# Designing a minibinder for shikimate kinase

The target is a Clostridium shikimate kinase, an enzyme of the pathway that makes aromatic amino acids. Its site spans several helices and loops, facing a 93-residue helical minibinder. All structures and effects on binding here are computed, not measured.

Target sequence: MLYVFMGPSCSGKSSTAKELKKLTDVQIYTGKDYLRMAKDESSAWGIFEEKLKEASSSKDLNSQSIVYIISEKKEISKLKLIDAITINFTADAEIIKSRFAQRMNGVLPKPVENMIEKQLTEWKDINAKLHVDTSNNNAKGIAQKVYDLALME

Starting binder: MMEYFEKAMEILRKIARNEDYTKEDIMELMEYIIMIMVESYENIEEIEENKKLAKFLEFLSGEEFSVFFLLEDVLDDKEKARELAQFLLKQFE

This is the structural model for those sequences.
């Protein structure tokens, strides 16, 4: 099974993926982590894309399942021909900013604040099978919804 | 990988100090980051020998942080670039 978690940075994607890993056997990949799979970007993507296609072609939730986490809208185009359970994550802008600042010892640089606001706008209208709001820190409940959705496939 | 890391740090210091740098220097910084990530799977010993490099790689692998988005956003804004570079350098100390 392939899950794609998309949305702004600090929107609860990683926390929800960790809770989903408690419910079903998944491997979690984030952003450009695939670059570590080969000696050049094109080859690394080729290896990772094959893993994504293998996960996508299986309906067995406990065999080769992957959660791919993306925060940059342009990454969607790489996934255009790969079927997935897509989840679009959001939270209140102030909650996302607070989560980032907490990770960085209370520091929120202006460029990061601007990134968060741009990502909120860019992801707002992107279609997905499920749209979730993590402002209430309900990662466990959201992971259960994602798992239930995957069972209906 | 250490060579790319040293070049990346040099560019970040130039930006943080508001020294003479170009948009092309930021593009090179992004390329060095890609090369560091690509080489990290073969060069564990270099990572273990350099705590700053280890912190840098850990930061780049952060699931909720989009360093490439940030670097692209500041290509044409030197004030934002300086603030971002100062922030990044502080994380690796």

Each design is compared with the baseline, the best design so far. Changes always refer to binder residues.

## The helical contacts

What do V38R and F69Y do to binding?

Prediction: They enhance it, and both enter the baseline. V38 lay against the target's L35 and K39, whereas R38 forms a salt bridge with its E41. Y69 keeps the ring's contact with the target's M115 and K118 and adds a hydrogen bond to E122. Either new polar contact could explain the gain.

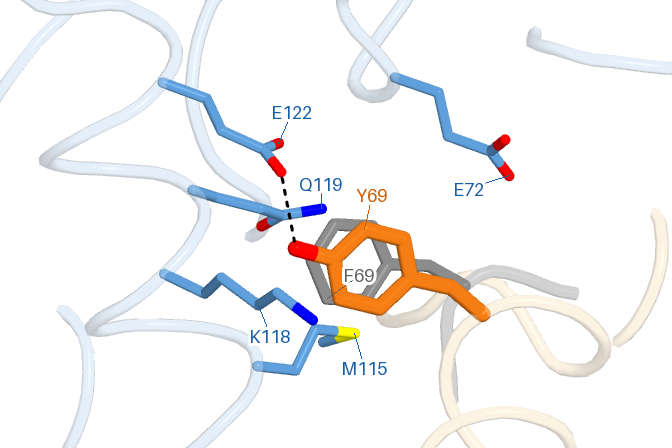
F69Y beside target M115, K118 and E122, with the old side chain gray, the new one orange and target residues blue. Each close-up shows one of several predicted models, with close polar atoms joined by dashes; the description keeps to bonds found in a majority of the models.

Is the binder improved by I34K and M37L?

Prediction: It appears so, and both are kept. I34 had no steady partner in the baseline; K34 touches the target's K32 and L35 and pairs with its E41, which may offset the nearby positive charge of K32. L37 gives up methionine's packing on K32 and L35.

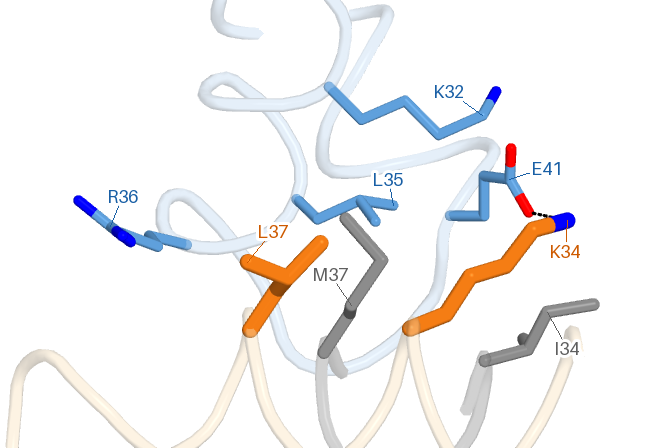
I34K and M37L with target K32, L35, R36 and E41.

## The central loop and its neighbours

Does the K52A, S66V variant outperform the baseline?

Prediction: No, it underperforms. Position 52 has no steady target contact either way. Valine gains contact with the target's M115 but lacks the hydroxyl that bonded S66 to the target's E72. The pose also shifts, pulling the binder's K34 off L35.

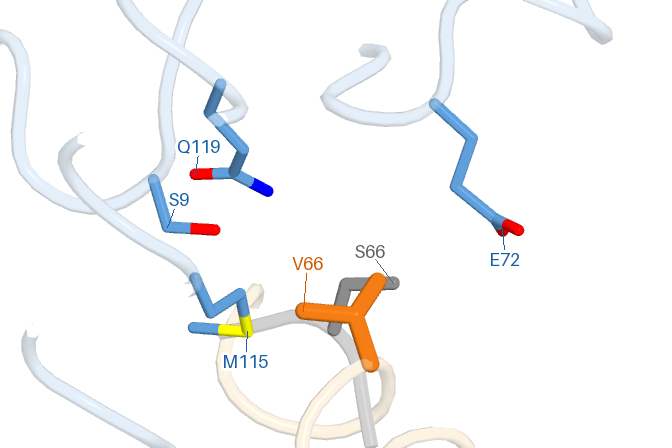
S66V with target E72 and M115.

Is the E64D variant a stronger binder than the baseline, or a weaker one?

Prediction: A stronger one, so D64 is kept. Like glutamate, it bridges to the target's K13 and hydrogen-bonds to the backbone of C10, K13 and S14. This loop resembles a phosphate-binding site, whose backbone NH groups welcome negative charge. The shorter acid may seat the binder better, as F65 now reaches the target's M115.

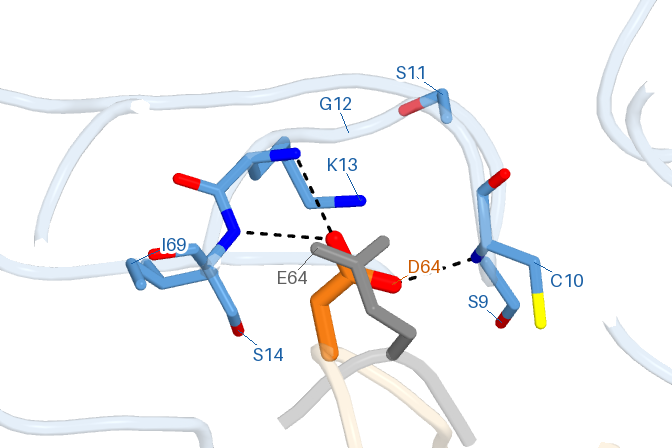
E64D with the target loop from S9 to S14.

How do Y41I and D64S affect binding?

Prediction: They impair it. I41 still rests on the target's R36, but S64 loses the backbone bonds and the K13 salt bridge, only grazing M104 in a shifted pose. Removing the charged anchor is the likelier cause.

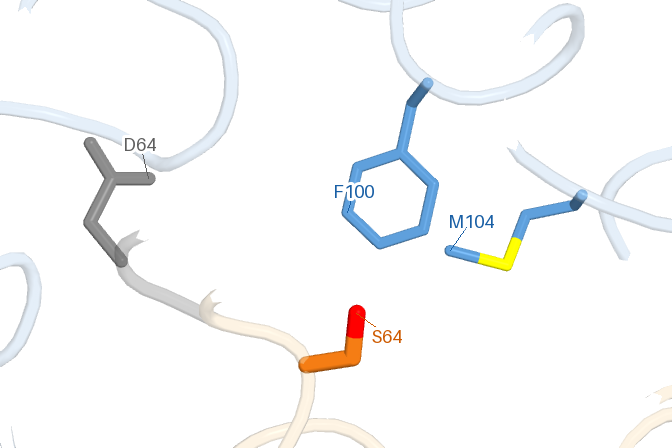
D64S with target F100 and M104, the old binder overlaid on the new pose.

## The flanking helices

Do Y69E and E83G improve the binder?

Prediction: It appears not; binding worsens. E69 gains a salt bridge to the target's K118, but loses tyrosine's bond to E122 and sits near two target acids, E72 and E122. G83 also gives up contact with the target's P111, so repulsion and lost packing may both count.

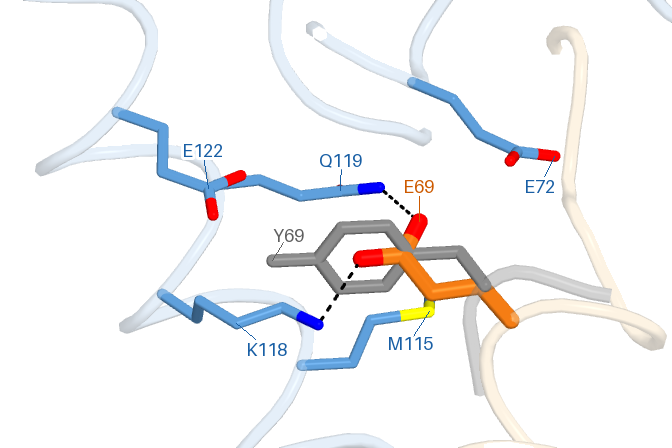
Y69E with target E72, K118 and E122.

Does the R38E, D73V variant bind better than the baseline?

Prediction: No, it falls far short. R38 now lies along the target's L35 and K39, which E38 hardly reaches. V73 cannot keep aspartate's salt bridge to the target's K118. Contacts weaken on two helices at once, so neither change can take the blame alone.

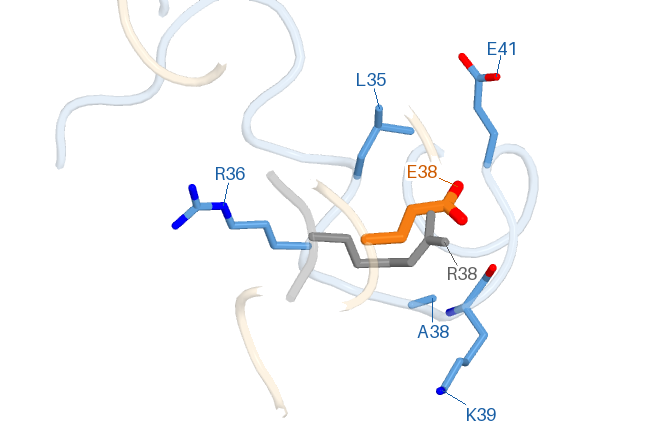
R38E with target L35, K39 and E41.

Does R13K give a stronger binder or a weaker one?

Prediction: A weaker one. Neither side chain steadily touches the target. Elsewhere, the binder's Q91 and F92 leave the target's M104, and F65 leaves M115, but the contacts do not explain how this mild change causes that.

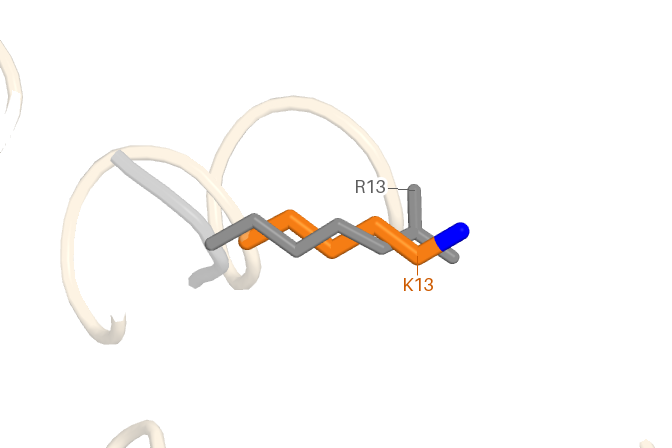
R13K, with no target residue near enough to draw.

## Around the target's R103 and P111

What does E63K do to binding?

Prediction: It impairs it severely, and the model cannot place the binder reliably. E63 lay against the target's R103. With K13 and K18 also in this part of the target, an added positive charge is plausibly repelled.

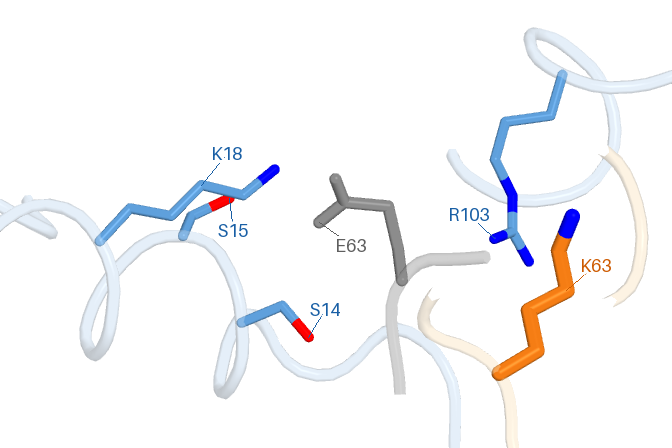
E63K with target S14, K18 and R103, the variant overlaid on the earlier pose.

Is the binder improved by S40E and F87Y?

Prediction: It appears not; binding declines. E40 forms a salt bridge with the target's R36, which serine only brushed. Y87 keeps the target's M104, V107 and P109 but loses F100. A hydroxyl may fit this nonpolar patch poorly, though it is not tested alone.

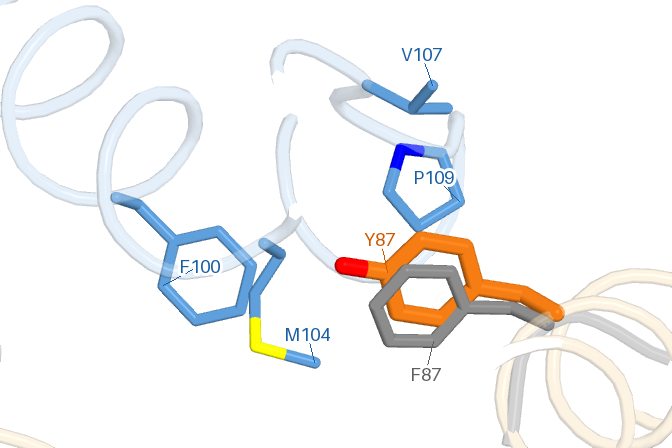
F87Y with target F100, M104, V107 and P109.

Does the K80I, L84E variant outperform the baseline?

Prediction: No, it does far worse, with no dependable placement on the target. K80 only skimmed the target's P111 and N114, while L84 packed against P111. Pressing a charge onto that nonpolar proline ring is the more likely problem.

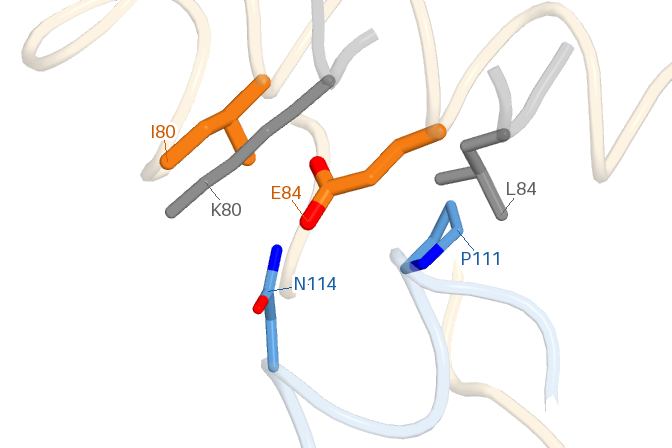
K80I and L84E with target P111 and N114.

## The edges of the site

Which describes the E39D, Y41E variant: stronger than the baseline, or weaker?

Prediction: Stronger, and both changes are carried forward. Position 39 has no steady target contact before or after. The binder's E41 keeps tyrosine's packing on the target's R36 and adds a salt bridge. That pairing probably helps, though D39 may contribute indirectly.

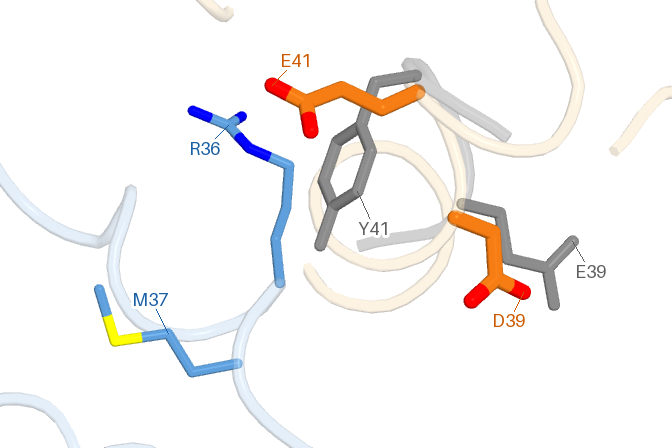
Y41E and E39D with target R36 and M37.

What effect do G62R and Q91R have on binding?

Prediction: They impair it. R91 retains glutamine's contact with the target's M104 and adds a bond to the backbone of R103. However, G62 scarcely touched the target, whereas R62 brings positive charge near its K18 in a shifted pose, which may outweigh that bond.

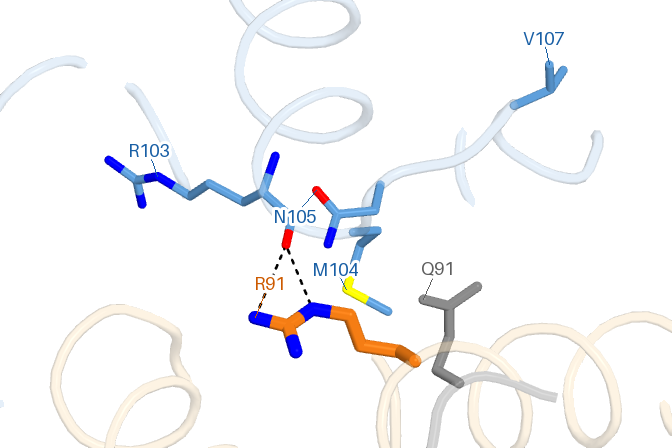
Q91R with target R103 and M104.

Do Y32F and K80Q make a better binder?

Prediction: It appears not; binding worsens. Position 32 has no steady target partner either way, and Q80 sits more firmly on the target's P111 than lysine did. The pose shifts and the binder's K34 leaves the target's K32 and L35, for no clear local reason.

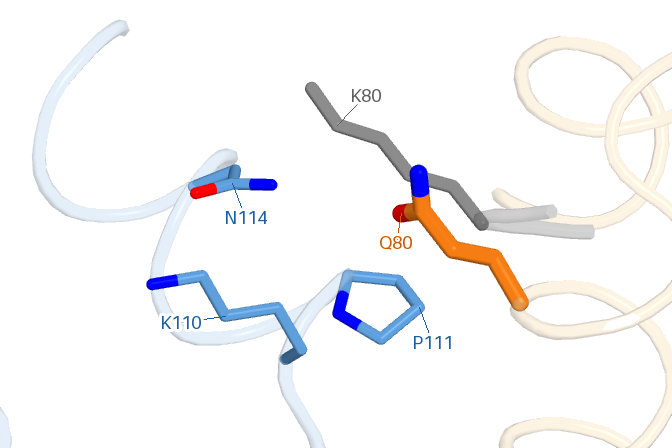
K80Q with target K110, P111 and N114.

Does the G62Y, K80H variant bind better than the baseline?

Prediction: No, it underperforms. Y62 packs against the target's R103, and H80 against K110 and P111, all more closely than before. Yet the pose moves and the binder's R38 loses the target's L35. Extra bulk may disturb the wider fit.

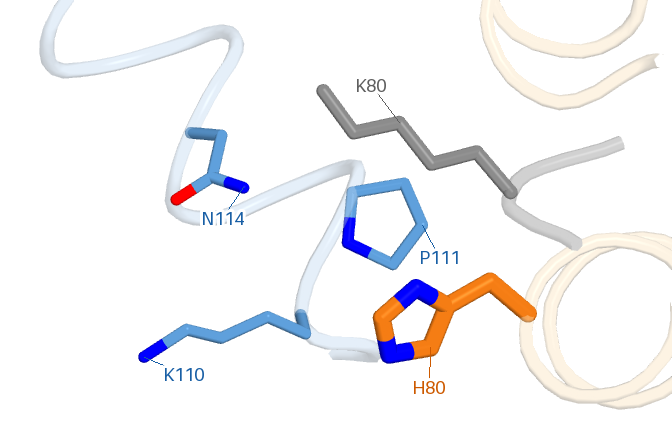
K80H with target K110, P111 and N114.

## The loop facing the target's C10

Does D64E yield a stronger binder or a weaker one?

Prediction: A weaker one. D64 bonds to the target's backbone at C10, G12 and K13 and pairs with the K13 side chain. E64 still touches C10 but trades those bonds for a salt bridge to R103. Both direct comparisons favor aspartate, suggesting that length matters as well as charge.

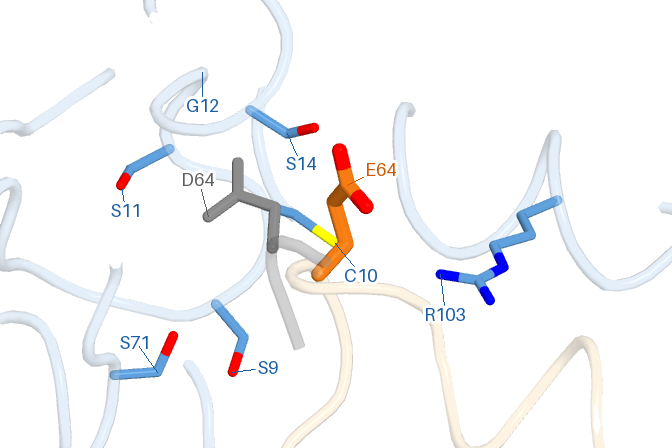
D64E with target C10, G12 and R103.

What do G62R and S66V do to binding?

Prediction: They impair it. Unlike glycine, R62 puts a positive charge beside the target's R103, while V66 again gains M115 but loses the hydrogen bond to the target's E72. Both may hurt, although neither is ever tested alone.

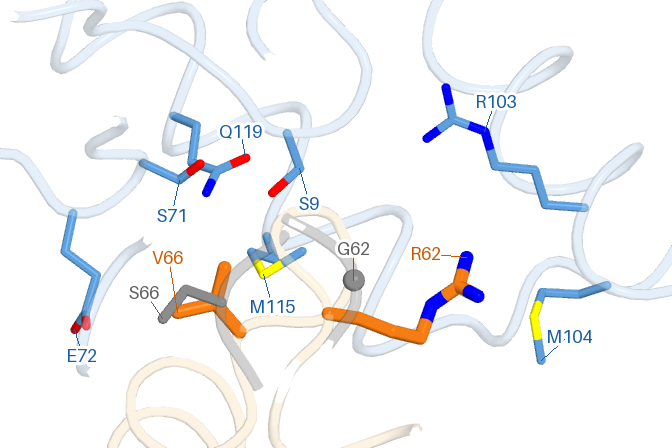
S66V and G62R with target E72, R103 and M115.

Is the binder improved by E63F and F65T?

Prediction: It appears not; binding worsens sharply. F65 lay against the target's F100 and M115, but T65 sits by G31 and K32. Position 63 moves from the target's S14 to F100, and D64 loses its backbone bond to C10. The relocated ring seems to pull the loop out of register.

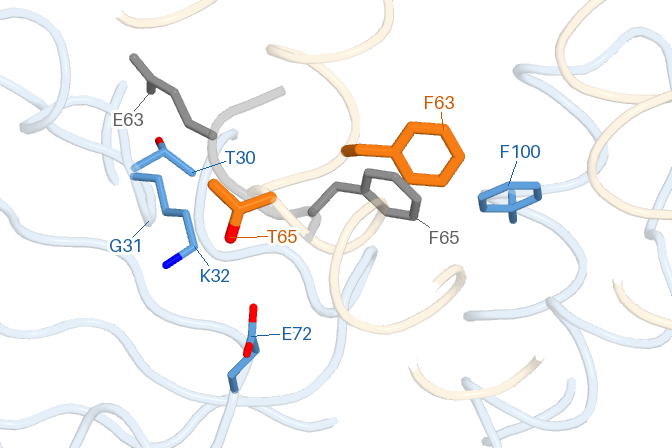
F65T and E63F with target G31, K32 and F100, the old binder overlaid on the new pose.

## What this target wants from a binder

The best design combines I34K, M37L, V38R, E39D, Y41E, E64D and F69Y. It has a confidently modelled interface and is predicted to bind far better than the start.

Final binder: MMEYFEKAMEILRKIARNEDYTKEDIMELMEYIKMILRDSEENIEEIEENKKLAKFLEFLSGEDFSVFYLLEDVLDDKEKARELAQFLLKQFE

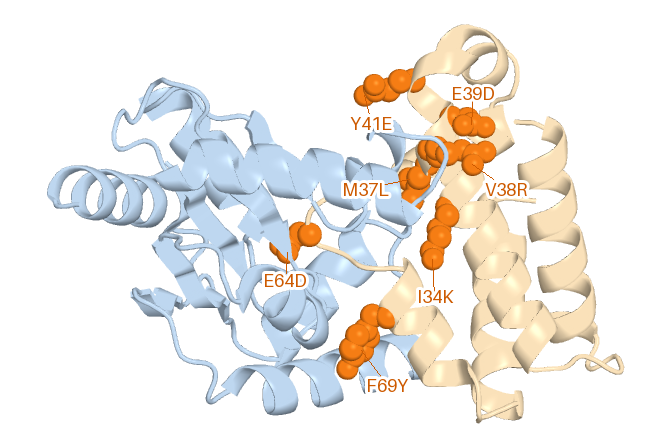
The final complex, with the target pale blue, the binder pale orange and side chains that differ from the start as orange spheres.

The predictions favor a short acid at binder position 64, nestled against the target's C10 to K13. Around it they favor glycine at 62, glutamate at 63 and serine at 66, which bonds to the target's E72.

Nonpolar binder residues F59, F65, L70, L84 and F87 cover the target's patch of F100, M104, P111 and M115. Y69 adds a ring whose hydroxyl reaches the target's E122. At the edges, long basic side chains at 34 and 38 lie along the target's L35, while acids at 41 and 73 pair with its R36 and K118.

The predictions argue against positive charge at 62 or 63, a longer or neutral residue at 64, acids at 38, 69 or 84, and losing the ring at 65. Most of these lessons come from paired changes and remain tentative; those for E63K and for aspartate over glutamate at 64 rest on single changes.